An aspartate on the first helix of the target, a cytoplasmic protein from Bacillales, sat within reach of tyrosine and lysine side chains from a 63-residue minibinder. Beside that helix lay an exposed strand of the target, completing the site. All structures and outcomes here were computed, so experiments might show different effects on binding.

Target sequence: MEQQMDQLYPAIAEHVLDMIPEDEWYEIYLYAEILDGSREVYFYFNTSENEDFIYSHDIPEEYNVSEKIYDDLLLELQEKFNELRKIFIENGQEPWTNLTLILRYPGKIKIHYDYEDVINSSISSTERQMIFEYQFLGLLPQNERNRKFVQDYVNSKNK

Starting binder: MLKPFFKFPNEDGTLNFELYREPLTEEQIEEKKKDPDVVDAYELDNIQVFKYKDGKIKYYLNR

Backbone model:
């Protein structure tokens, strides 16, 4: 298991960096949710010159990059996280349902695995993304109902 | 809650590592192995690995 991780962790980090069409990246916050029937991966990054975060799915529009090229790279990234989940299963470990990966210039990475049952949760995928944006980026939804939901959720977990 | 599978957890139960896209020379590798905080060092294909007492891992890509 340890040597499989030592091969996969650098490959994941390098792939994320290769998806960013910027040499000046500074902070990257990534969410990966890998289940038996679905895969969802997105990230946010900023640069040393601009602290505002760019959403990964906006890369084709923001940088005039082919949507097909971006989609192919995203599928490869999703497959790498699926391989990581398979390593847990093959080694008799409880498989994680989602993870947060934080990458900071010049190459410092932290991974936090989470095992919450997201399929049977009352919280939707969209709501989970809003919570992620608030907890890690300090961003709140503009819609008043969504903003209250996120703030209430975070406050309830901090009790 | 993290499961106790990882041999190198941080205090908060997260995994912490560093990635460097610059290969090391044999001299640099031998110098790093002398560091008393390094508990293990090895090469996997094109990756030089250093593991530290505090659970930190450093990967150097041989590209």
């Amino acid at each position: 298991m340890e040597q499989q991780m030592d091969q996969l962790y650098p490959a994941i980090a390098e792939h994320v960096l290769d998806m960013i069409p910027e040499d000046e990246w500074y902070e990257i916050y990534l969410y990966a949710e890998i289940l038996d029937g679905s895969r969802e991966v997105y990230f946010y990054f900023n640069t040393s010159e601009n602290e505002d975060f760019i959403y990964s799915h906006d890369i084709p529009e923001e940088y005039n990059v082919s949507e097909k090229i971006y989609d192919d790279l995203l599928l490869e990234l999703q497959e790498k996280f699926n391989e990581l989940r398979k390593i847990f299963i093959e080694n008799g470990q409880e498989p994680w349902t989602n993870l947060t990966l934080i990458l900071r210039y010049p190459g410092k990475i932290k991974i936090h695995y989470d095992y919450e049952d997201v399929i049977n949760s009352s919280i939707s995928s969209t709501e989970r993304q809003m919570i992620f944006e608030y907890q890690f980026l300090g961003l709140l939804p503009q819609n008043e109902r969504n903003r209250k939901f996120v703030q209430d959720y975070v406050n309830s977990k901090n009790k | 809650m993290l499961k106790p599978f990882f041999k190198f957890p941080n205090e908060d139960g997260t995994l912490n590592f560093e990635l460097y896209r610059e290969p090391l020379t044999e001299e640099q590798i031998e110098e790093k192995k002398k560091d008393p905080d390094v508990v293990d060092a090895y090469e996997l294909d094109n990756i030089q690995v250093f593991k530290y007492k505090d659970g930190k891992i450093k990967y150097y890509l041989n590209r």

That aspartate, target Asp6, hydrogen-bonded with binder Tyr42 and Tyr59 and formed a salt bridge with binder Lys51. The binder's first strand paired with the target's through backbone hydrogen bonds to Gly107, Ile109 and Ile111. Each candidate was made from, and compared with, the best design so far, called the template.

Leu2Lys with Ile29Val ranked higher and became the template. Neither binder position, one in the opening loop and one in the helix, touched the target steadily before or after. Elsewhere, binder Leu19, Arg21 and Leu44 lost some packing, so the contacts did not explain the gain.

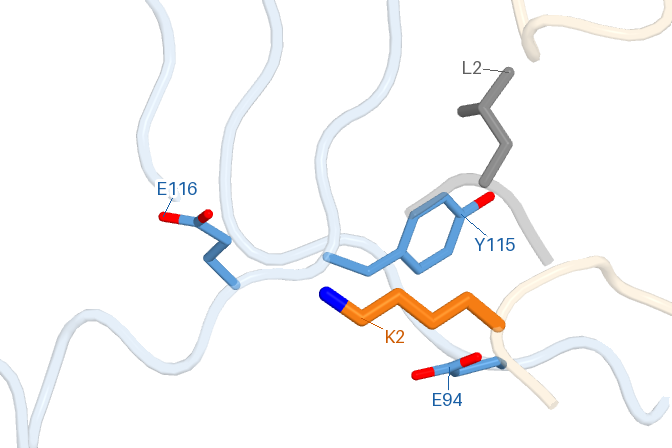
Leu2Lys near target Glu94, Tyr115 and Glu116, with the old side chain gray, the new one orange and target residues blue. Here and below, any dashes link polar atoms that lie close in one sampled model; the discussion ignores those that don't recur across predictions.

Lys3Glu with Asp12Tyr ranked about level, and the template stood. The charge reversal at binder loop position 3 involved no steady contact, while Tyr12 gave up only the aspartate's glancing touch on target His112.

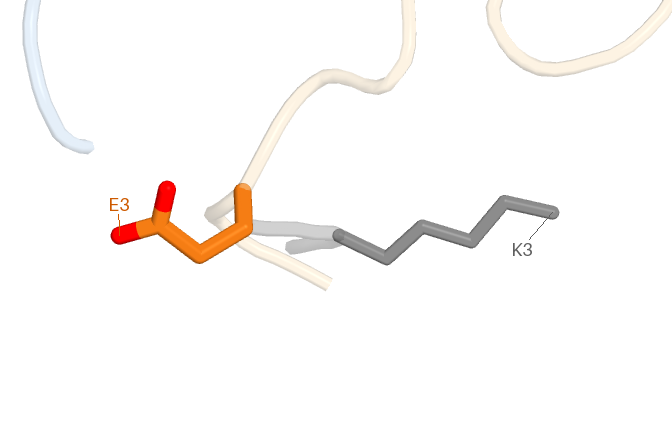
Lys3Glu, with no target residue close enough to draw.

Asn16Ile with Glu18Trp was expected to hurt badly. On the binder's first strand, Asn16 had brushed target Ile109 and Lys110, and Glu18 had rested against Lys108. The candidate could not be placed reliably on the target. Hydrophobic side chains may have suited these lysines poorly, though neither change was tested alone.

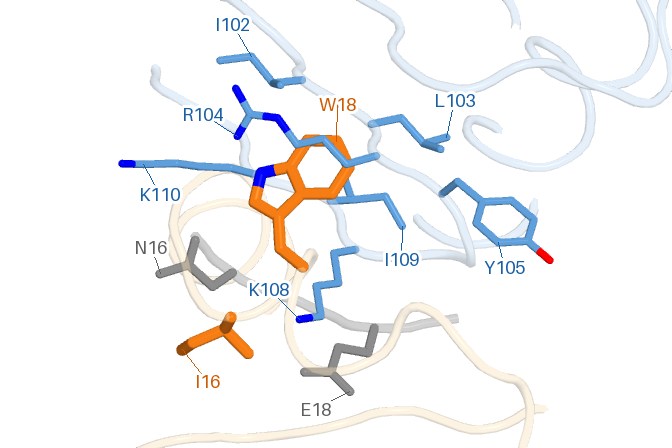
Asn16Ile and Glu18Trp, laid onto the earlier pose near target Lys108, Ile109 and Lys110.

Arg21Ile with Leu61Val ranked lower. Binder loop residue Arg21 had formed a salt bridge with target Glu14, which the uncharged isoleucine only grazed. On the fourth strand, the shorter Val61 still reached Glu14 but lost target Pro10. Either loss could have mattered.

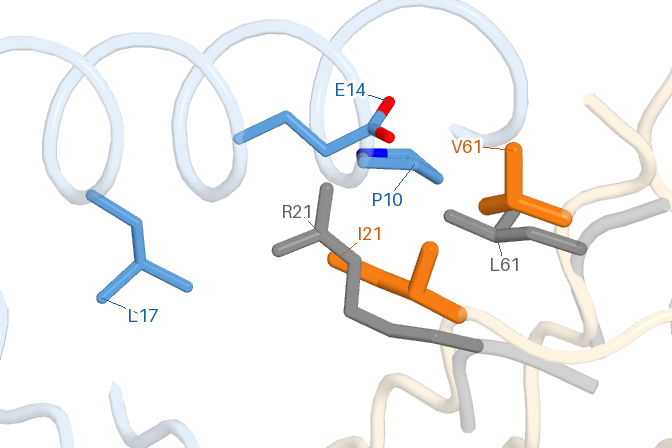
Arg21Ile and Leu61Val beside target Pro10, Glu14 and Leu17.

Phe8Asn with Phe17Glu ranked far lower, and no dependable pose emerged. Binder Phe8, in a loop, had no steady contact in this template, but Phe17, on the first strand, had nestled against target Tyr9, Ile109 and Ile111. Burying a charge in that hydrophobic patch was plausibly costly, although Asn8 may have contributed.

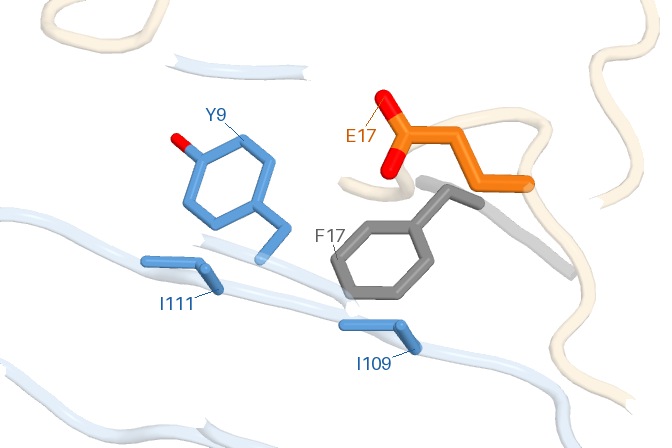
Phe17Glu beside target Tyr9, Ile109 and Ile111.

Met1Asp with Ile57Val was expected to hurt. The binder's first residue had no steady partner in either form, and shortening position 57 on the fourth strand removed only a faint touch on target Asp6. The contacts offered little explanation.

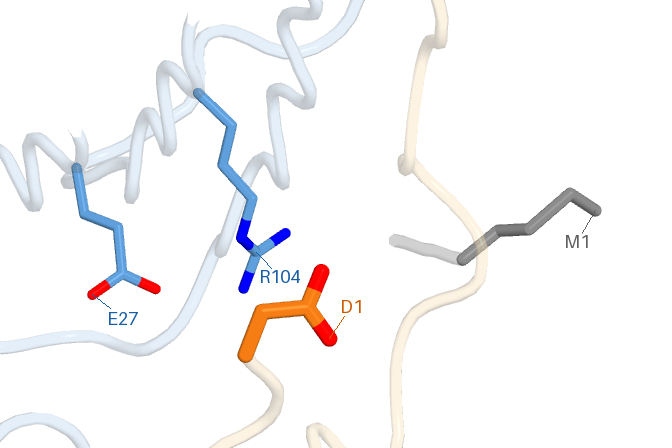
Met1Asp near target Glu27 and Arg104.

Leu19Phe, made alone, ranked lower. This binder strand position kept its backbone hydrogen bond with target Gly107, but exchanged packing on Pro10 for Ala13, Leu17, Leu103, Gly107 and Ile109. Broader contact was therefore no guarantee of improvement: the ring may have fitted less comfortably than leucine did against the proline.

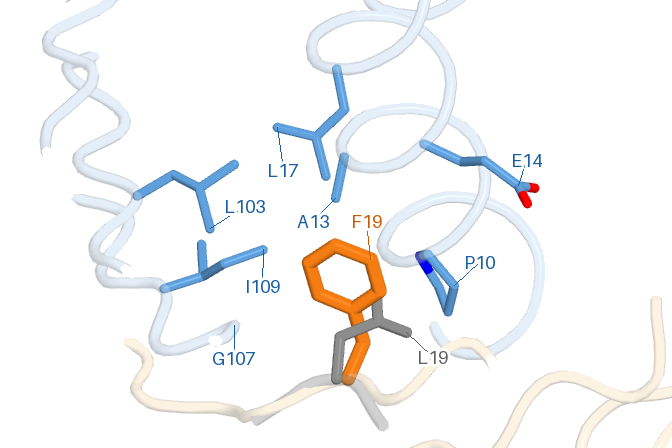
Leu19Phe among target Pro10, Ala13, Leu17, Leu103, Gly107 and Ile109.

Phe8Asn with Glu18Trp was expected to hurt severely, and again the binder's placement was uncertain. The template's Glu18 had lain against target Lys108, while its Phe8 had lacked a steady partner. Both changes had appeared in earlier poorly placed candidates, casting suspicion on each without isolating either.

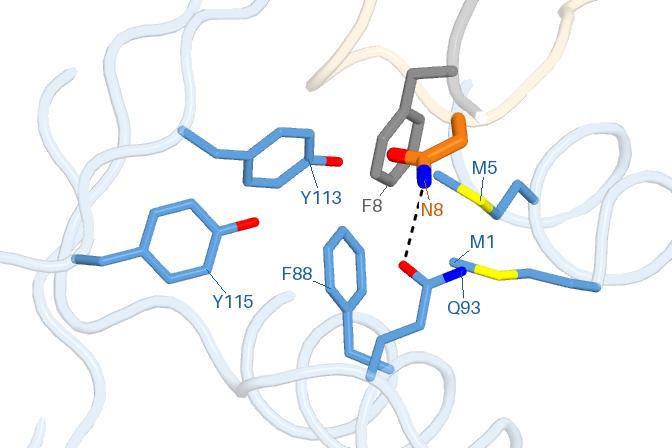
Phe8Asn near target Met5, Phe88, Tyr113 and Tyr115.

Phe6Leu with Phe17Met left the ranking essentially unchanged and was not kept. Binder loop position 6 had no steady contact either way. Met17 preserved the packing on target Tyr9, Ile109 and Ile111, although the pose shifted and binder Glu18 left Lys108. The patch apparently did not require an aromatic ring.

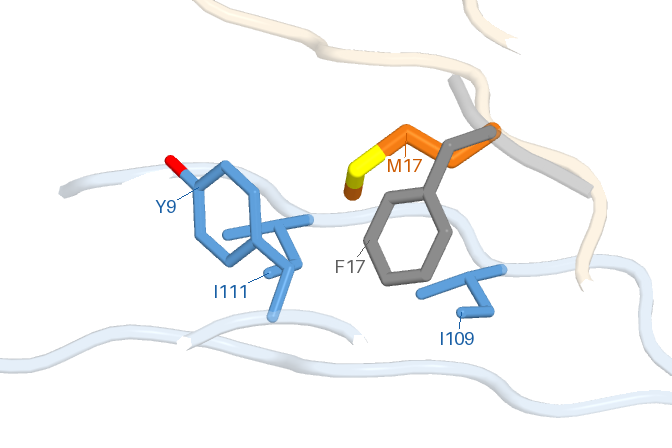
Phe17Met against target Tyr9, Ile109 and Ile111.

Phe17Leu on its own was expected to help, and it became the template. Leucine kept the packing on target Tyr9 and Ile109 and the backbone bond to Ile109, while releasing Ile111. Binder Phe6 gained target Met5, and Glu18 lost its packing on Lys108. A compact hydrophobic side chain perhaps let the paired strands settle better.

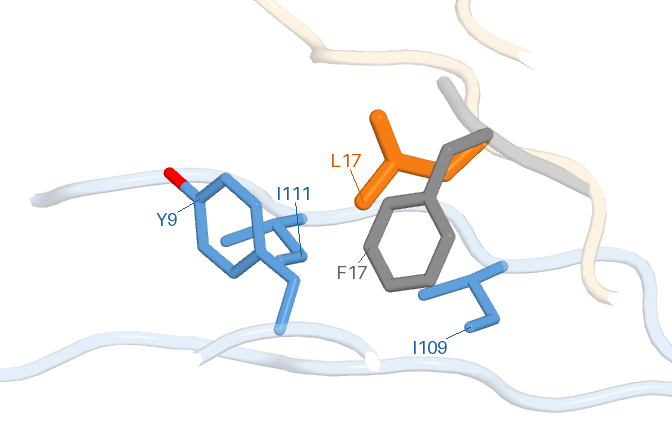
Phe17Leu facing target Tyr9, Ile109 and Ile111.

Phe5Gln with Glu18Asp ranked lower. Binder loop position 5 kept its backbone hydrogen bond to target Gln93 but stopped packing there, while neighbouring Phe6 picked up that residue. Asp18, like the glutamate, only skimmed target Gly107 and Lys108. Binder Leu19 also lost Pro10, a possible cost that could not be assigned to either change.

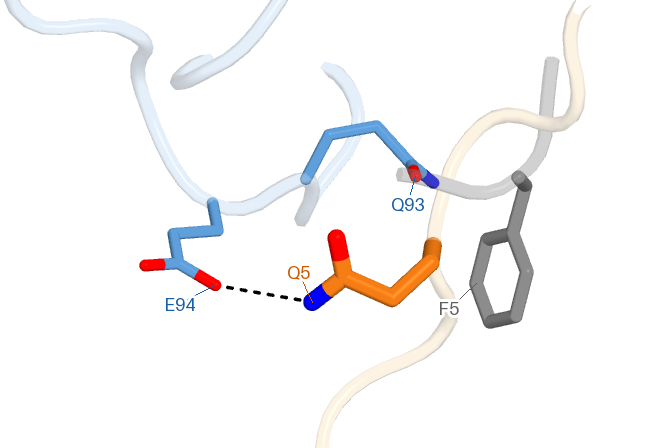
Phe5Gln near target Gln93 and Glu94.

Phe5Lys alone ranked much the same, leaving the template in place. The lysine hardly reached target Gln93, but binder Phe6 took over both the packing and the backbone hydrogen bond, which may have compensated.

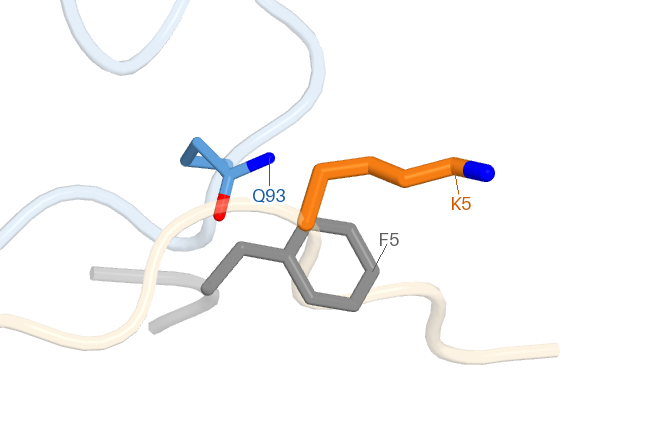
Phe5Lys beside target Gln93.

Leu17Ala with Leu44Thr was expected to hurt. Alanine retained the backbone bond to target Ile109 but was too short to pack on it or on Tyr9. On the binder's second strand, Thr44 gained a hydrogen bond to target Gln7 and lost Gln3, while binder Asp45 lost its own bond to Gln7. Emptying the hydrophobic patch was a likely, though unisolated, cause.

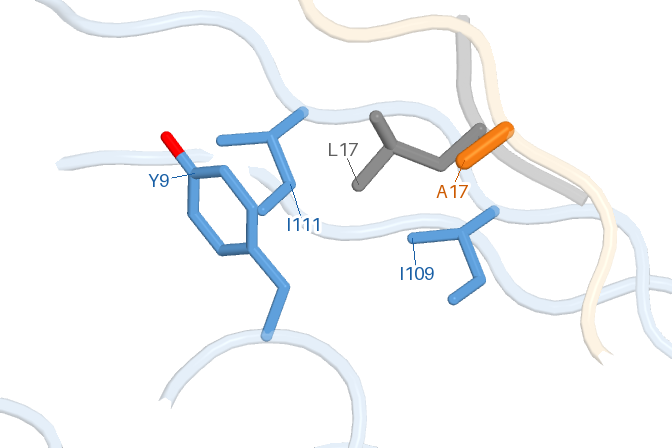
Leu17Ala opposite target Tyr9, Ile109 and Ile111.

Phe5Lys with Asn16Asp ranked higher, and both changes entered the template. Where binder Asn16 had merely brushed target Lys110, the negatively charged Asp16 formed a salt bridge. Lys5 moved from target Gln93 to Glu94 and Tyr115, and binder Lys3 and Pro4 also engaged Glu94. Because Phe5Lys alone had been neutral, Asp16 probably made the difference, by itself or together with the rearranged loop.

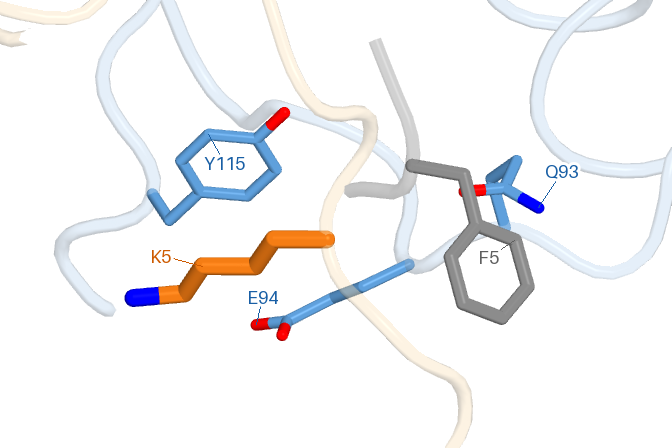
Phe5Lys near target Gln93, Glu94 and Tyr115.

Ile57Lys with Tyr59Met, both on the binder's fourth strand, ranked far lower. Lys57 made new salt bridges with target Glu2 and Asp6, but binder Lys51 lost its bridge to Asp6. Met59 still packed on Asp6 and Pro10, yet lacked the tyrosine's hydrogen bond to Asp6 and its contact with target Tyr9. The added charge apparently could not make up for disturbing this network.

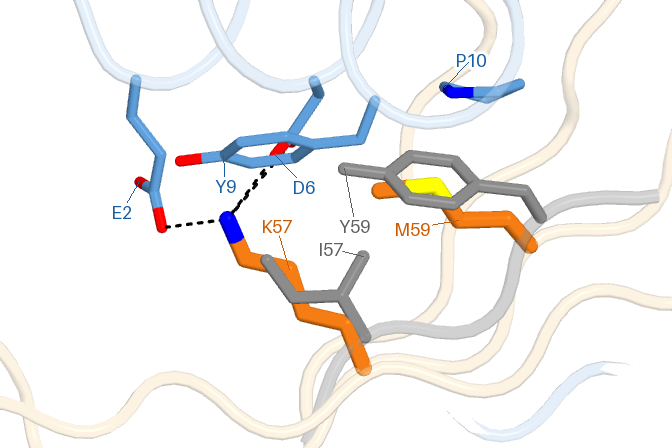
Ile57Lys and Tyr59Met around target Glu2, Asp6, Tyr9 and Pro10.

Phe8Leu with Thr14Ser was expected to help and became the template. In the binder's loop, Phe8 had by now been touching target Phe88 and Tyr113, and leucine kept only Tyr113. Ser14 retained the threonine's packing on target Lys110 and His112 and added a hydrogen bond to Lys110. That bond offered a plausible reason, though the credit could not be divided.

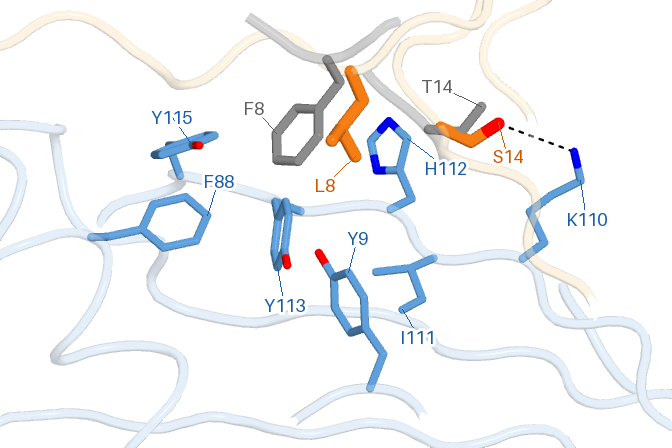
Phe8Leu and Thr14Ser near target Phe88, Lys110, His112 and Tyr113.

Ser14Thr with Ile47Val was expected to hurt greatly. Restoring threonine removed the hydrogen bond to target Lys110 and the packing on His112. On the binder's third strand, Val47 only grazed target Pro10, where isoleucine had packed, and binder Lys3 came away from the target's Gly92 to Glu94 loop. Small changes thus seemed to loosen several parts of the interface.

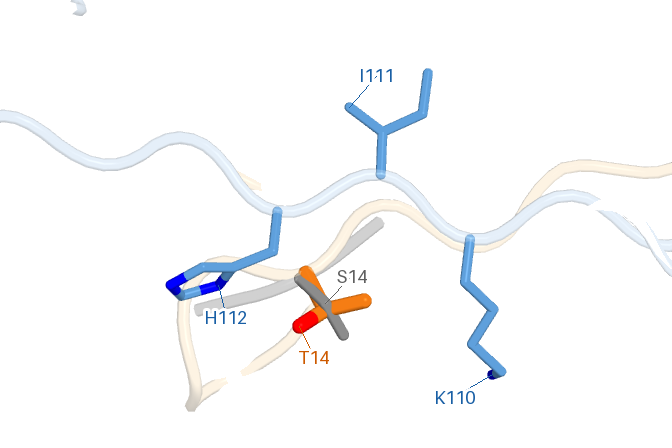
Ser14Thr beside target Lys110, Ile111 and His112.

Val49Tyr alone ranked far lower. On the binder's third strand, valine had packed on target Asp6, and tyrosine reached Pro10 as well. However, binder Lys51 lost its salt bridge with target Glu2, and Lys3 lost Gly92 and Gln93. The large ring probably crowded the helix and displaced other contacts.

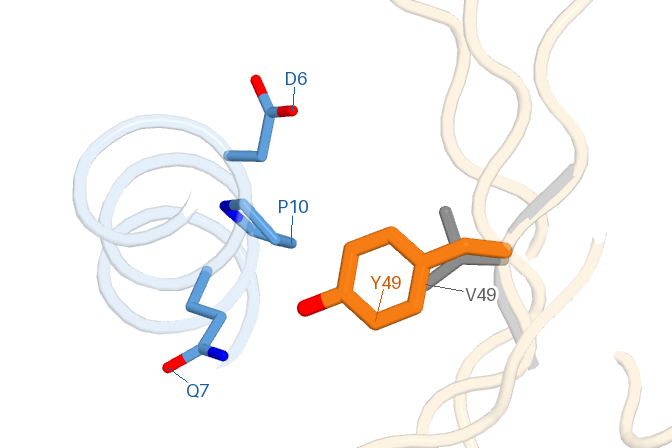
Val49Tyr near target Asp6, Gln7 and Pro10.

Leu17Ile with Leu44Met was expected to make little difference and was not adopted. Binder Ile17 still met target Tyr9 and Ile109, and Met44 still met Gln3, Asp6 and Gln7. Both positions seemed to tolerate hydrophobic side chains of similar size.

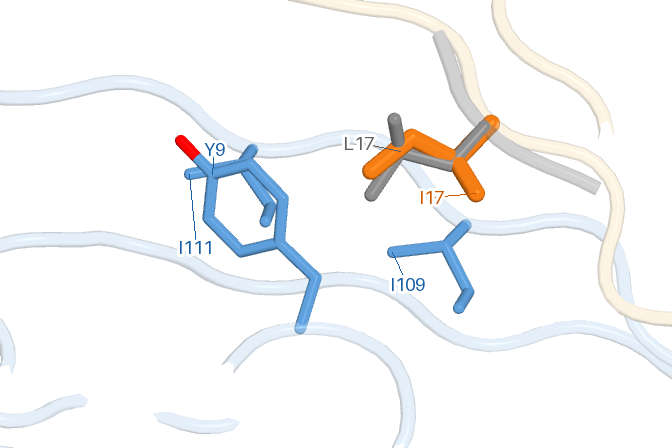
Leu17Ile against target Tyr9, Ile109 and Ile111.

The best design overall carried Leu2Lys, Phe5Lys, Phe8Leu, Thr14Ser, Asn16Asp, Phe17Leu and Ile29Val. It ranked far higher than the start, with a confidently predicted interface.

Final binder: MKKPKFKLPNEDGSLDLELYREPLTEEQVEEKKKDPDVVDAYELDNIQVFKYKDGKIKYYLNR

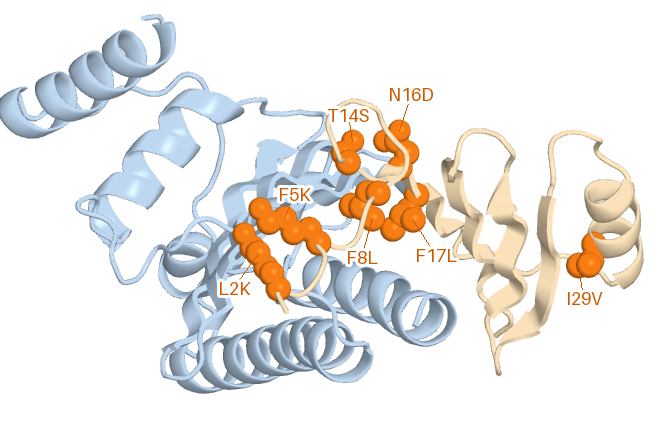
The final complex, with the target pale blue, the binder pale orange and side chains that differ from the start as orange spheres.

The predictions favored a binder strand paired with target Gly107, Ile109 and Ile111, carrying a medium hydrophobic side chain at position 17, best leucine, against target Tyr9 and Ile109. Target Lys110 was best met by binder Asp16 and Ser14. Along the target's helix, favored designs kept binder Tyr42, Lys51 and Tyr59 around Asp6, Leu19 and Ile47 on Pro10, and Arg21 and Arg63 paired with Glu14. The binder's opening loop added contacts with target Gln93, Glu94 and Tyr113.

The clearest things for this binder to avoid were aromatic rings at positions 19 and 49. With less certainty, because the changes came in pairs, the predictions also disfavored a charged or tiny residue at 17, hydrophobic replacements at 16 and 18, asparagine at 8, shorter side chains at 47 and 61, and the loss of Arg21 or Tyr59.